# Minibinder design against a bacterial DUF2442 domain-containing protein

Target sequence: MSVLLEKNGTTTAEVTMINARGILLFVGGKEYYLSYDRYPWFRNAKVSDVLDVTMPDEESLRWDAIDVDLEIDSIIHPERYPISF

Starting binder sequence: SLLLSEEELRAVLKENAGKIRKLIKKLRKEKGMTPEEFHDEVYEIYKNGEERDNPVYELARKLAEELGIENEENIKLLAKGIMIKVFKAYGVQ

All structures and binding changes described here were computed by a model, and none was measured.

## Helix 1 of the binder

What K25->R produced, in binder helix 1, was weaker predicted binding. The lysine had lain against target D57, formed salt bridges with E59 and E71, and hydrogen-bonded to S60. Arginine kept these partners and added a salt bridge to D57, but binder H39 lost target Y81, and binder Q93 lost hydrogen bonds to target R38 and I83. The larger cation may have shifted the binder at the expense of distant contacts. The starting sequence remained the working design.

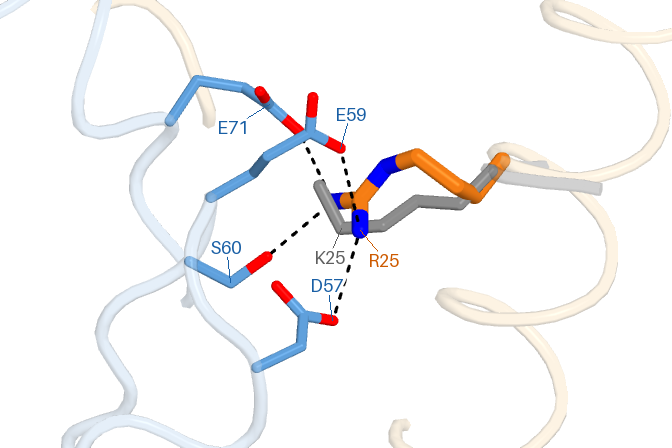
Binder K25->R beside target D57, E59, S60 and E71, with the old side chain gray, the new one orange and target residues blue. Each close-up shows one of several predicted models, with close polar atoms joined by dashes; the discussion ignores those that don't recur across predictions.

Following K25->G, the binder was predicted to bind far more weakly. Glycine made no lasting contact with the target, giving up the lysine's salt bridges and hydrogen bond. The acidic cluster of target D57, E59 and E71 evidently needed a positive partner, and glycine may also have loosened the helix.

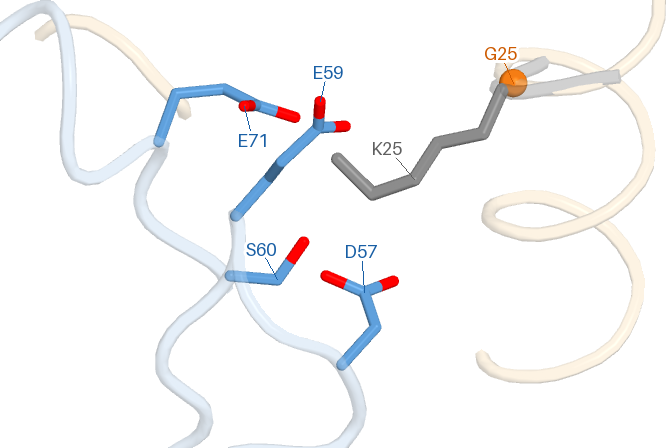
Binder K25->G with target D57, E59, S60 and E71.

With R21->A introduced one helical turn earlier, predicted affinity fell sharply. The arginine had rested on target P56 and paired with D57, and alanine held on to neither. A new contact between binder V92 and target I83 did not compensate, suggesting that position 21 needed reach, charge or both.

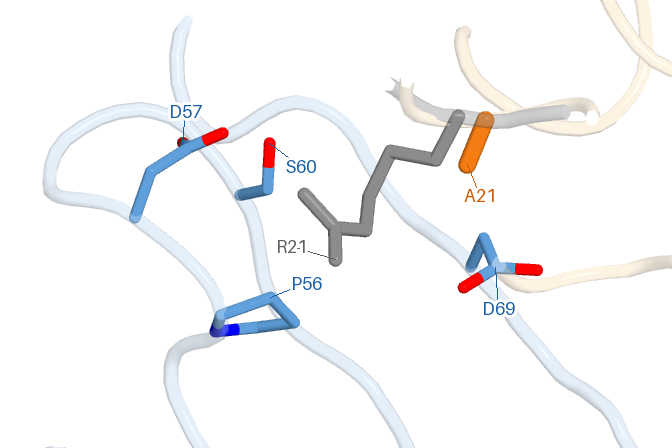
Binder R21->A with target P56, D57, S60 and D69.

## The C-terminal loop and helix 1

The model output for V92->L, in the binder's C-terminal loop, was impaired binding. Valine had touched target F85, whereas leucine lay against P40 and made a backbone hydrogen bond with R38. Binder Q93 lost its contacts with target D37, R38 and P40. In this candidate, leucine appeared to displace its neighbor, and the mutation was not kept.

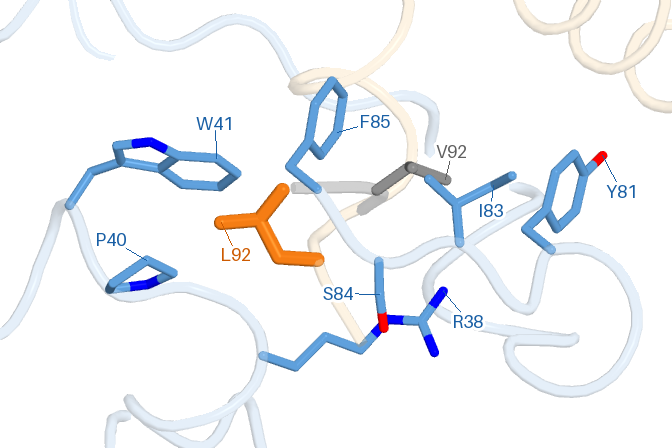
Binder V92->L with target R38, P40, W41, Y81, I83, S84 and F85.

Variant A17->Y, in helix 1, behaved in the model much like the working design. Alanine had only grazed target R62, D67 and D69. Tyrosine settled against R62, a reasonable partner for an aromatic ring, but binder K85 lost its salt bridge to target D67. Gain and loss may have cancelled, and alanine stayed.

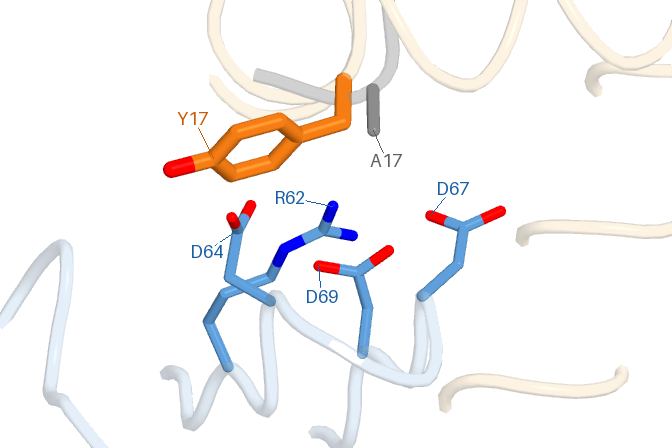
Binder A17->Y with target R62, D64, D67 and D69.

R21->K, also in helix 1, strongly disfavored predicted binding. Lysine left the arginine's partners, target P56 and D57, to lie against S60 and D69 and pair with E71. Positive charge alone was therefore insufficient. Both alanine and lysine lost P56, which suggested that arginine's length and flat guanidinium group mattered there.

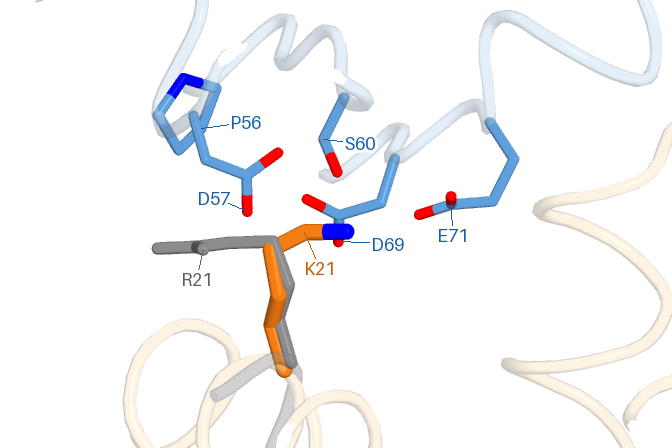
Binder R21->K with target P56, D57, S60, D69 and E71.

What K25->E produced was much weaker predicted binding. The model could not place this candidate reliably, so its contacts were uncertain. Repulsion was a plausible cause, since the mutation put a negative charge where lysine had met target D57, E59 and E71.

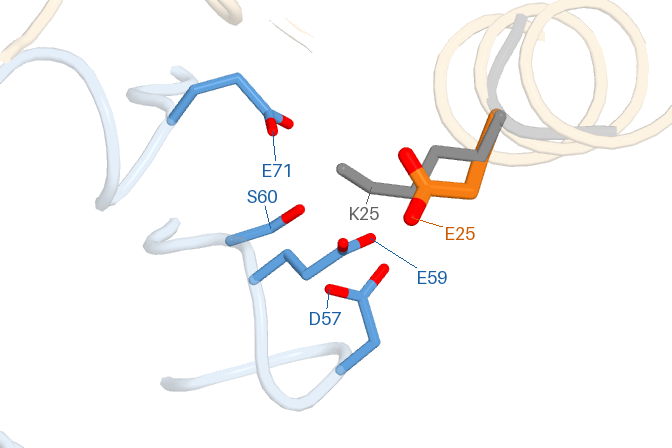
Binder K25->E, laid onto the earlier design's pose, with target D57, E59, S60 and E71.

Following Q93->E at the binder's C-terminus, predicted binding was weaker. Glutamine had hydrogen-bonded to the backbone of target D37, R38 and I83 and rested on P40, while glutamate only brushed D37 and F85. Its side chain cannot donate hydrogen bonds as an amide does, and its charge probably sat poorly near D37.

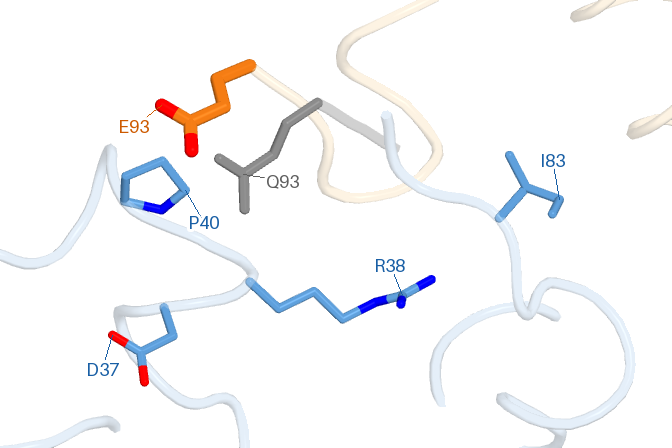
Binder Q93->E with target D37, R38, P40 and I83.

## Around target Y81 and R62

With Y90->F introduced in binder helix 4, predicted affinity rose. Phenylalanine lay against the same target residues as tyrosine, E71, S74 and Y81, and binder Q93 gained a contact with target I83. The hydroxyl had made no evident hydrogen bond to the target, so removing it may have spared the cost of burying a polar group. This candidate became the working design.

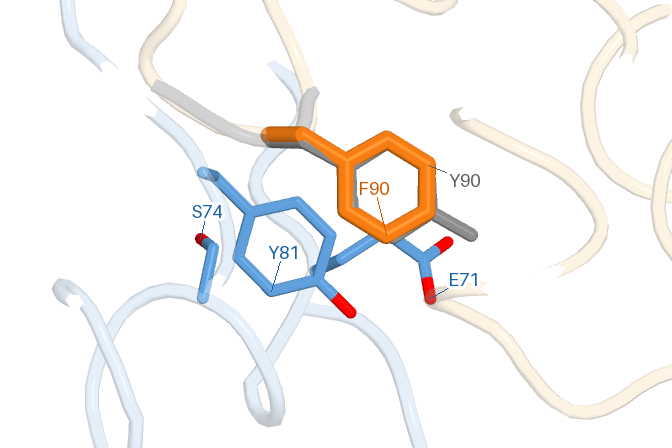
Binder Y90->F with target E71, S74 and Y81.

The model output for H39->A, in binder helix 2, was essentially unaltered binding. Alanine still touched target Y81, so the histidine ring seemed dispensable. Elsewhere, binder K14 and A89 gained hydrogen bonds to target A65 and S74, respectively, while binder E36 lost a salt bridge to target R80. Histidine was retained.

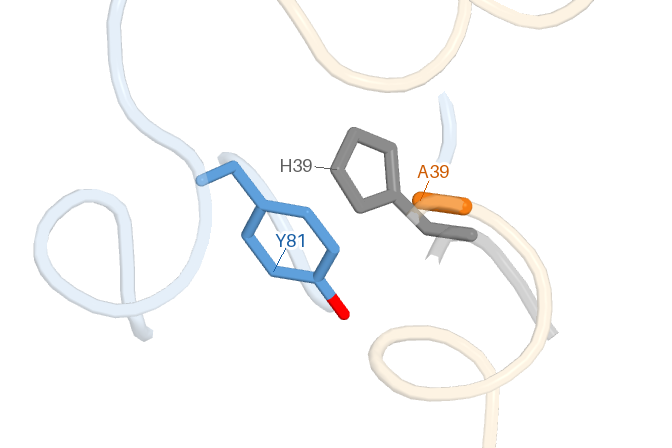
Binder H39->A with target Y81.

Variant A17->Y, now made alongside F90, again behaved in the model about like the working design. As before, tyrosine replaced alanine's glancing contacts with packing on target R62, and the salt bridge from binder K85 to target D67 disappeared. The mutation was not carried forward.

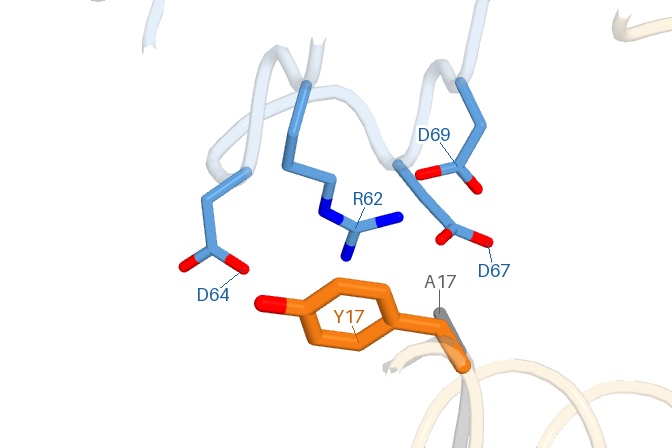
Binder A17->Y with target R62, D64, D67 and D69.

K85->R, in binder helix 4, favored predicted binding. Like lysine, arginine paired with target D67 and D69 despite the positive R62 nearby. Binder K88 gained a hydrogen bond to the backbone of target D67, and binder R21 switched its salt bridge from target D57 to D69. The broader guanidinium group may have served the two carboxylates better. R85 joined F90 in the working design.

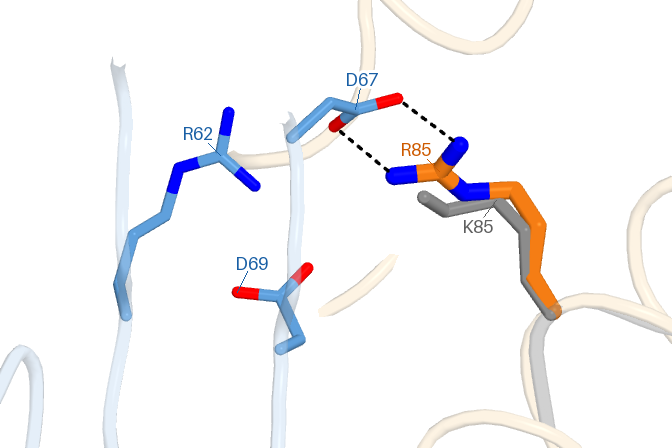
Binder K85->R with target R62, D67 and D69.

## The chain ends and helices 2 and 4

What L2->S produced, in the binder's N-terminal loop, was practically unaltered predicted binding. Neither residue kept any contact with the target, which probably explained why trading a hydrophobic side chain for a polar one mattered so little. Leucine stayed.

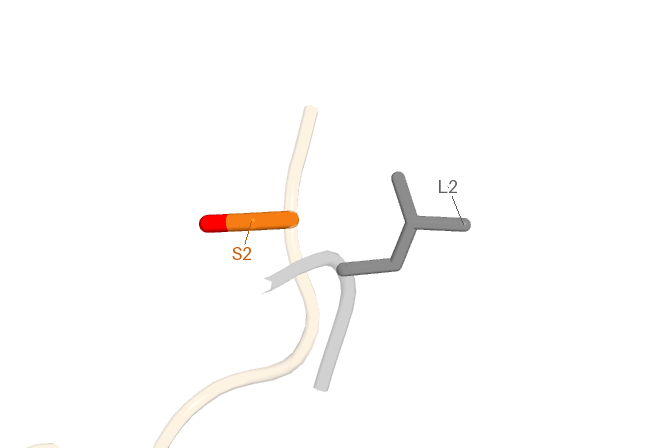
Binder L2->S, with no target residue close enough to be drawn.

Following P35->K in binder helix 2, the candidate was predicted to bind more weakly. Proline had rested on target D73, whereas lysine reached over to form salt bridges with E59 and E71. Binder K25 lost its bonds to target S60 and E71, and binder R21 swung from target D69 back to D57. The new lysine appeared to compete for acids that K25 already served, and it was dropped.

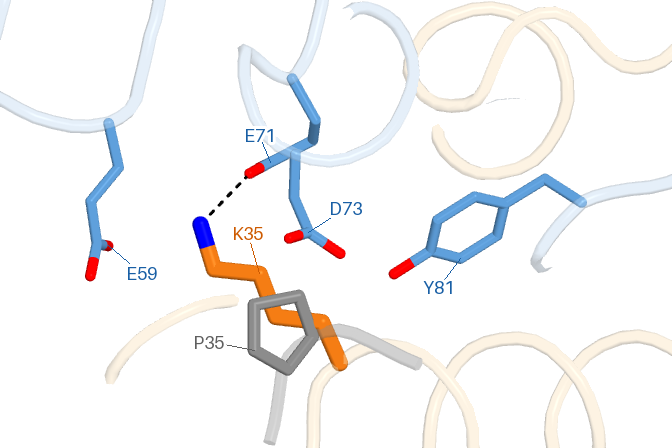
Binder P35->K with target E59, E71, D73 and Y81.

With A89->L introduced in binder helix 4, predicted affinity fell steeply. The backbone hydrogen bond to target E71 survived, and leucine added contacts with D69, L70 and E71. With the two backbones so close, a bulky hydrophobic side chain probably crowded the site and shielded the neighboring carboxylates from water. Alanine was retained.

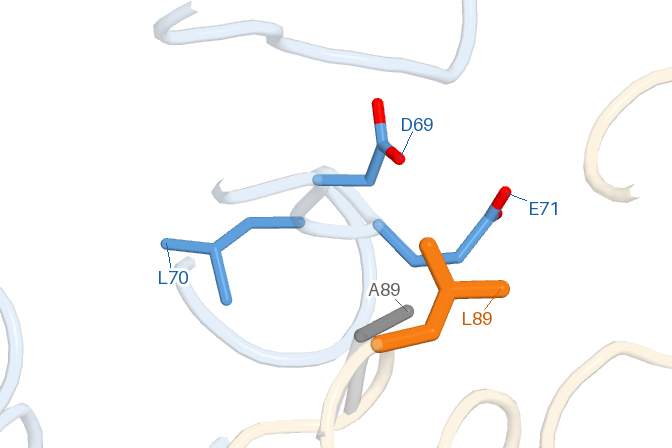
Binder A89->L with target D69, L70 and E71.

The model output for V92->L, this time alongside F90 and R85, was improved binding. Leucine extended valine's contact with target F85 to I83 and S84, and binder Q93 kept its hydrogen bonds. Binder A89 gained a contact with target D69, although binder K88 lost target W41 and D67, and binder K29 lost a salt bridge to target E59.

In the starting design, the same leucine had turned toward target P40 and weakened predicted binding. Its larger hydrophobic surface apparently helped only when it lay along target I83 to F85 and left Q93 in place. No candidate showed whether F90, R85 or both allowed this. L92 entered the working design.

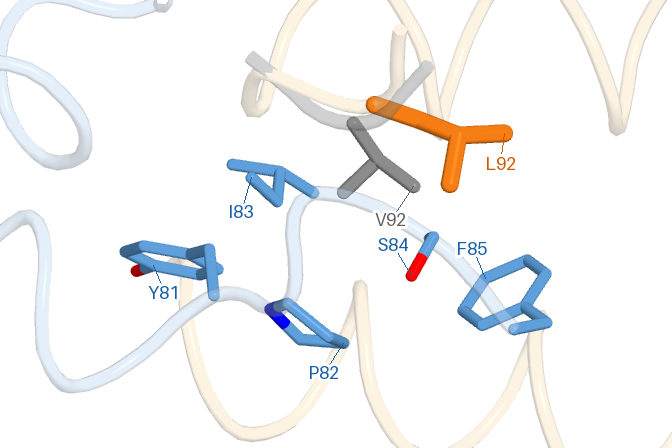
Binder V92->L with target Y81, P82, I83, S84 and F85.

Variant E36->L, in binder helix 2, behaved as roughly equivalent to the working design in predicted binding. Leucine kept glutamate's packing on target R80 and Y81 and the backbone hydrogen bond to Y81, but gave up the salt bridge to R80. Binder K29 regained target E59. The charge at position 36 seemed to add little on balance, and glutamate stayed.

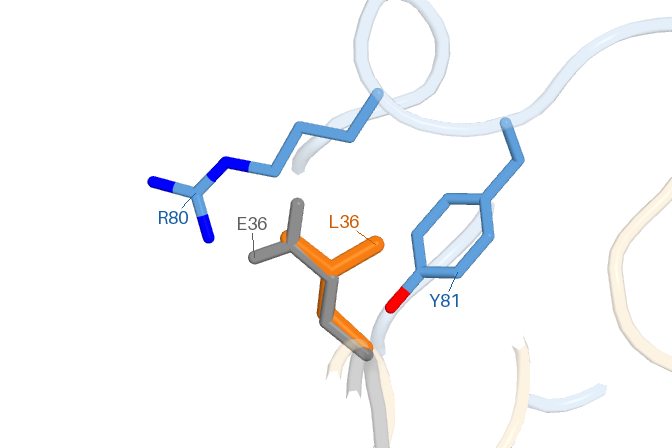
Binder E36->L with target R80 and Y81.

## The whole interface

The best design carried Y90->F, K85->R and V92->L. It was predicted to bind far better than the starting design, with a confidently modelled interface.

Final binder sequence: SLLLSEEELRAVLKENAGKIRKLIKKLRKEKGMTPEEFHDEVYEIYKNGEERDNPVYELARKLAEELGIENEENIKLLAKGIMIRVFKAFGLQ

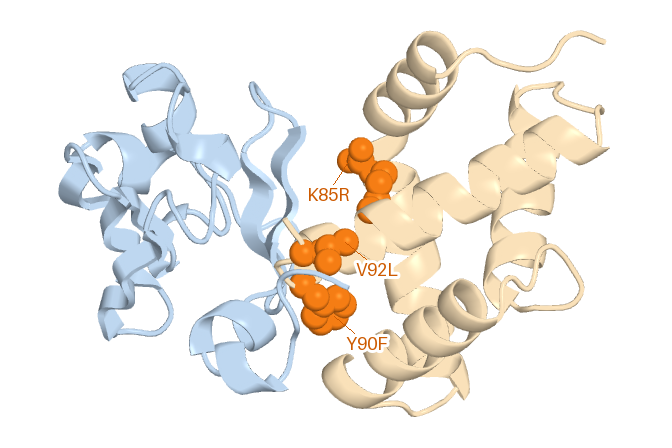
The final complex, with the target pale blue, the binder pale orange and the side chains that differ from the start as orange spheres.

The predictions favored particular cations facing the target's acidic surface. These were arginine at binder 21 against target P56 and D69, lysine at binder 25 among target D57, E59, S60 and E71, and arginine at binder 85 against target D67 and D69. Lysine and arginine were not interchangeable at any of these positions.

Around helix 4 and the C-terminal loop, the predictions favored small alanine at binder 89 beside the target E71 backbone, and phenylalanine at binder 90 against target E71, S74 and Y81. They also favored neutral glutamine at binder 93, bonding to the backbone of target D37, R38 and I83. Leucine at binder 92 was preferred along target I83 to F85, but only with F90 and R85 present.

The mutations tried at binder 2, 17, 36 and 39 made little predicted difference. The model disfavored shortening the side chains at binder 21 or 25, placing an acid at 25 or 93, adding bulk at 89, and introducing a competing lysine at 35.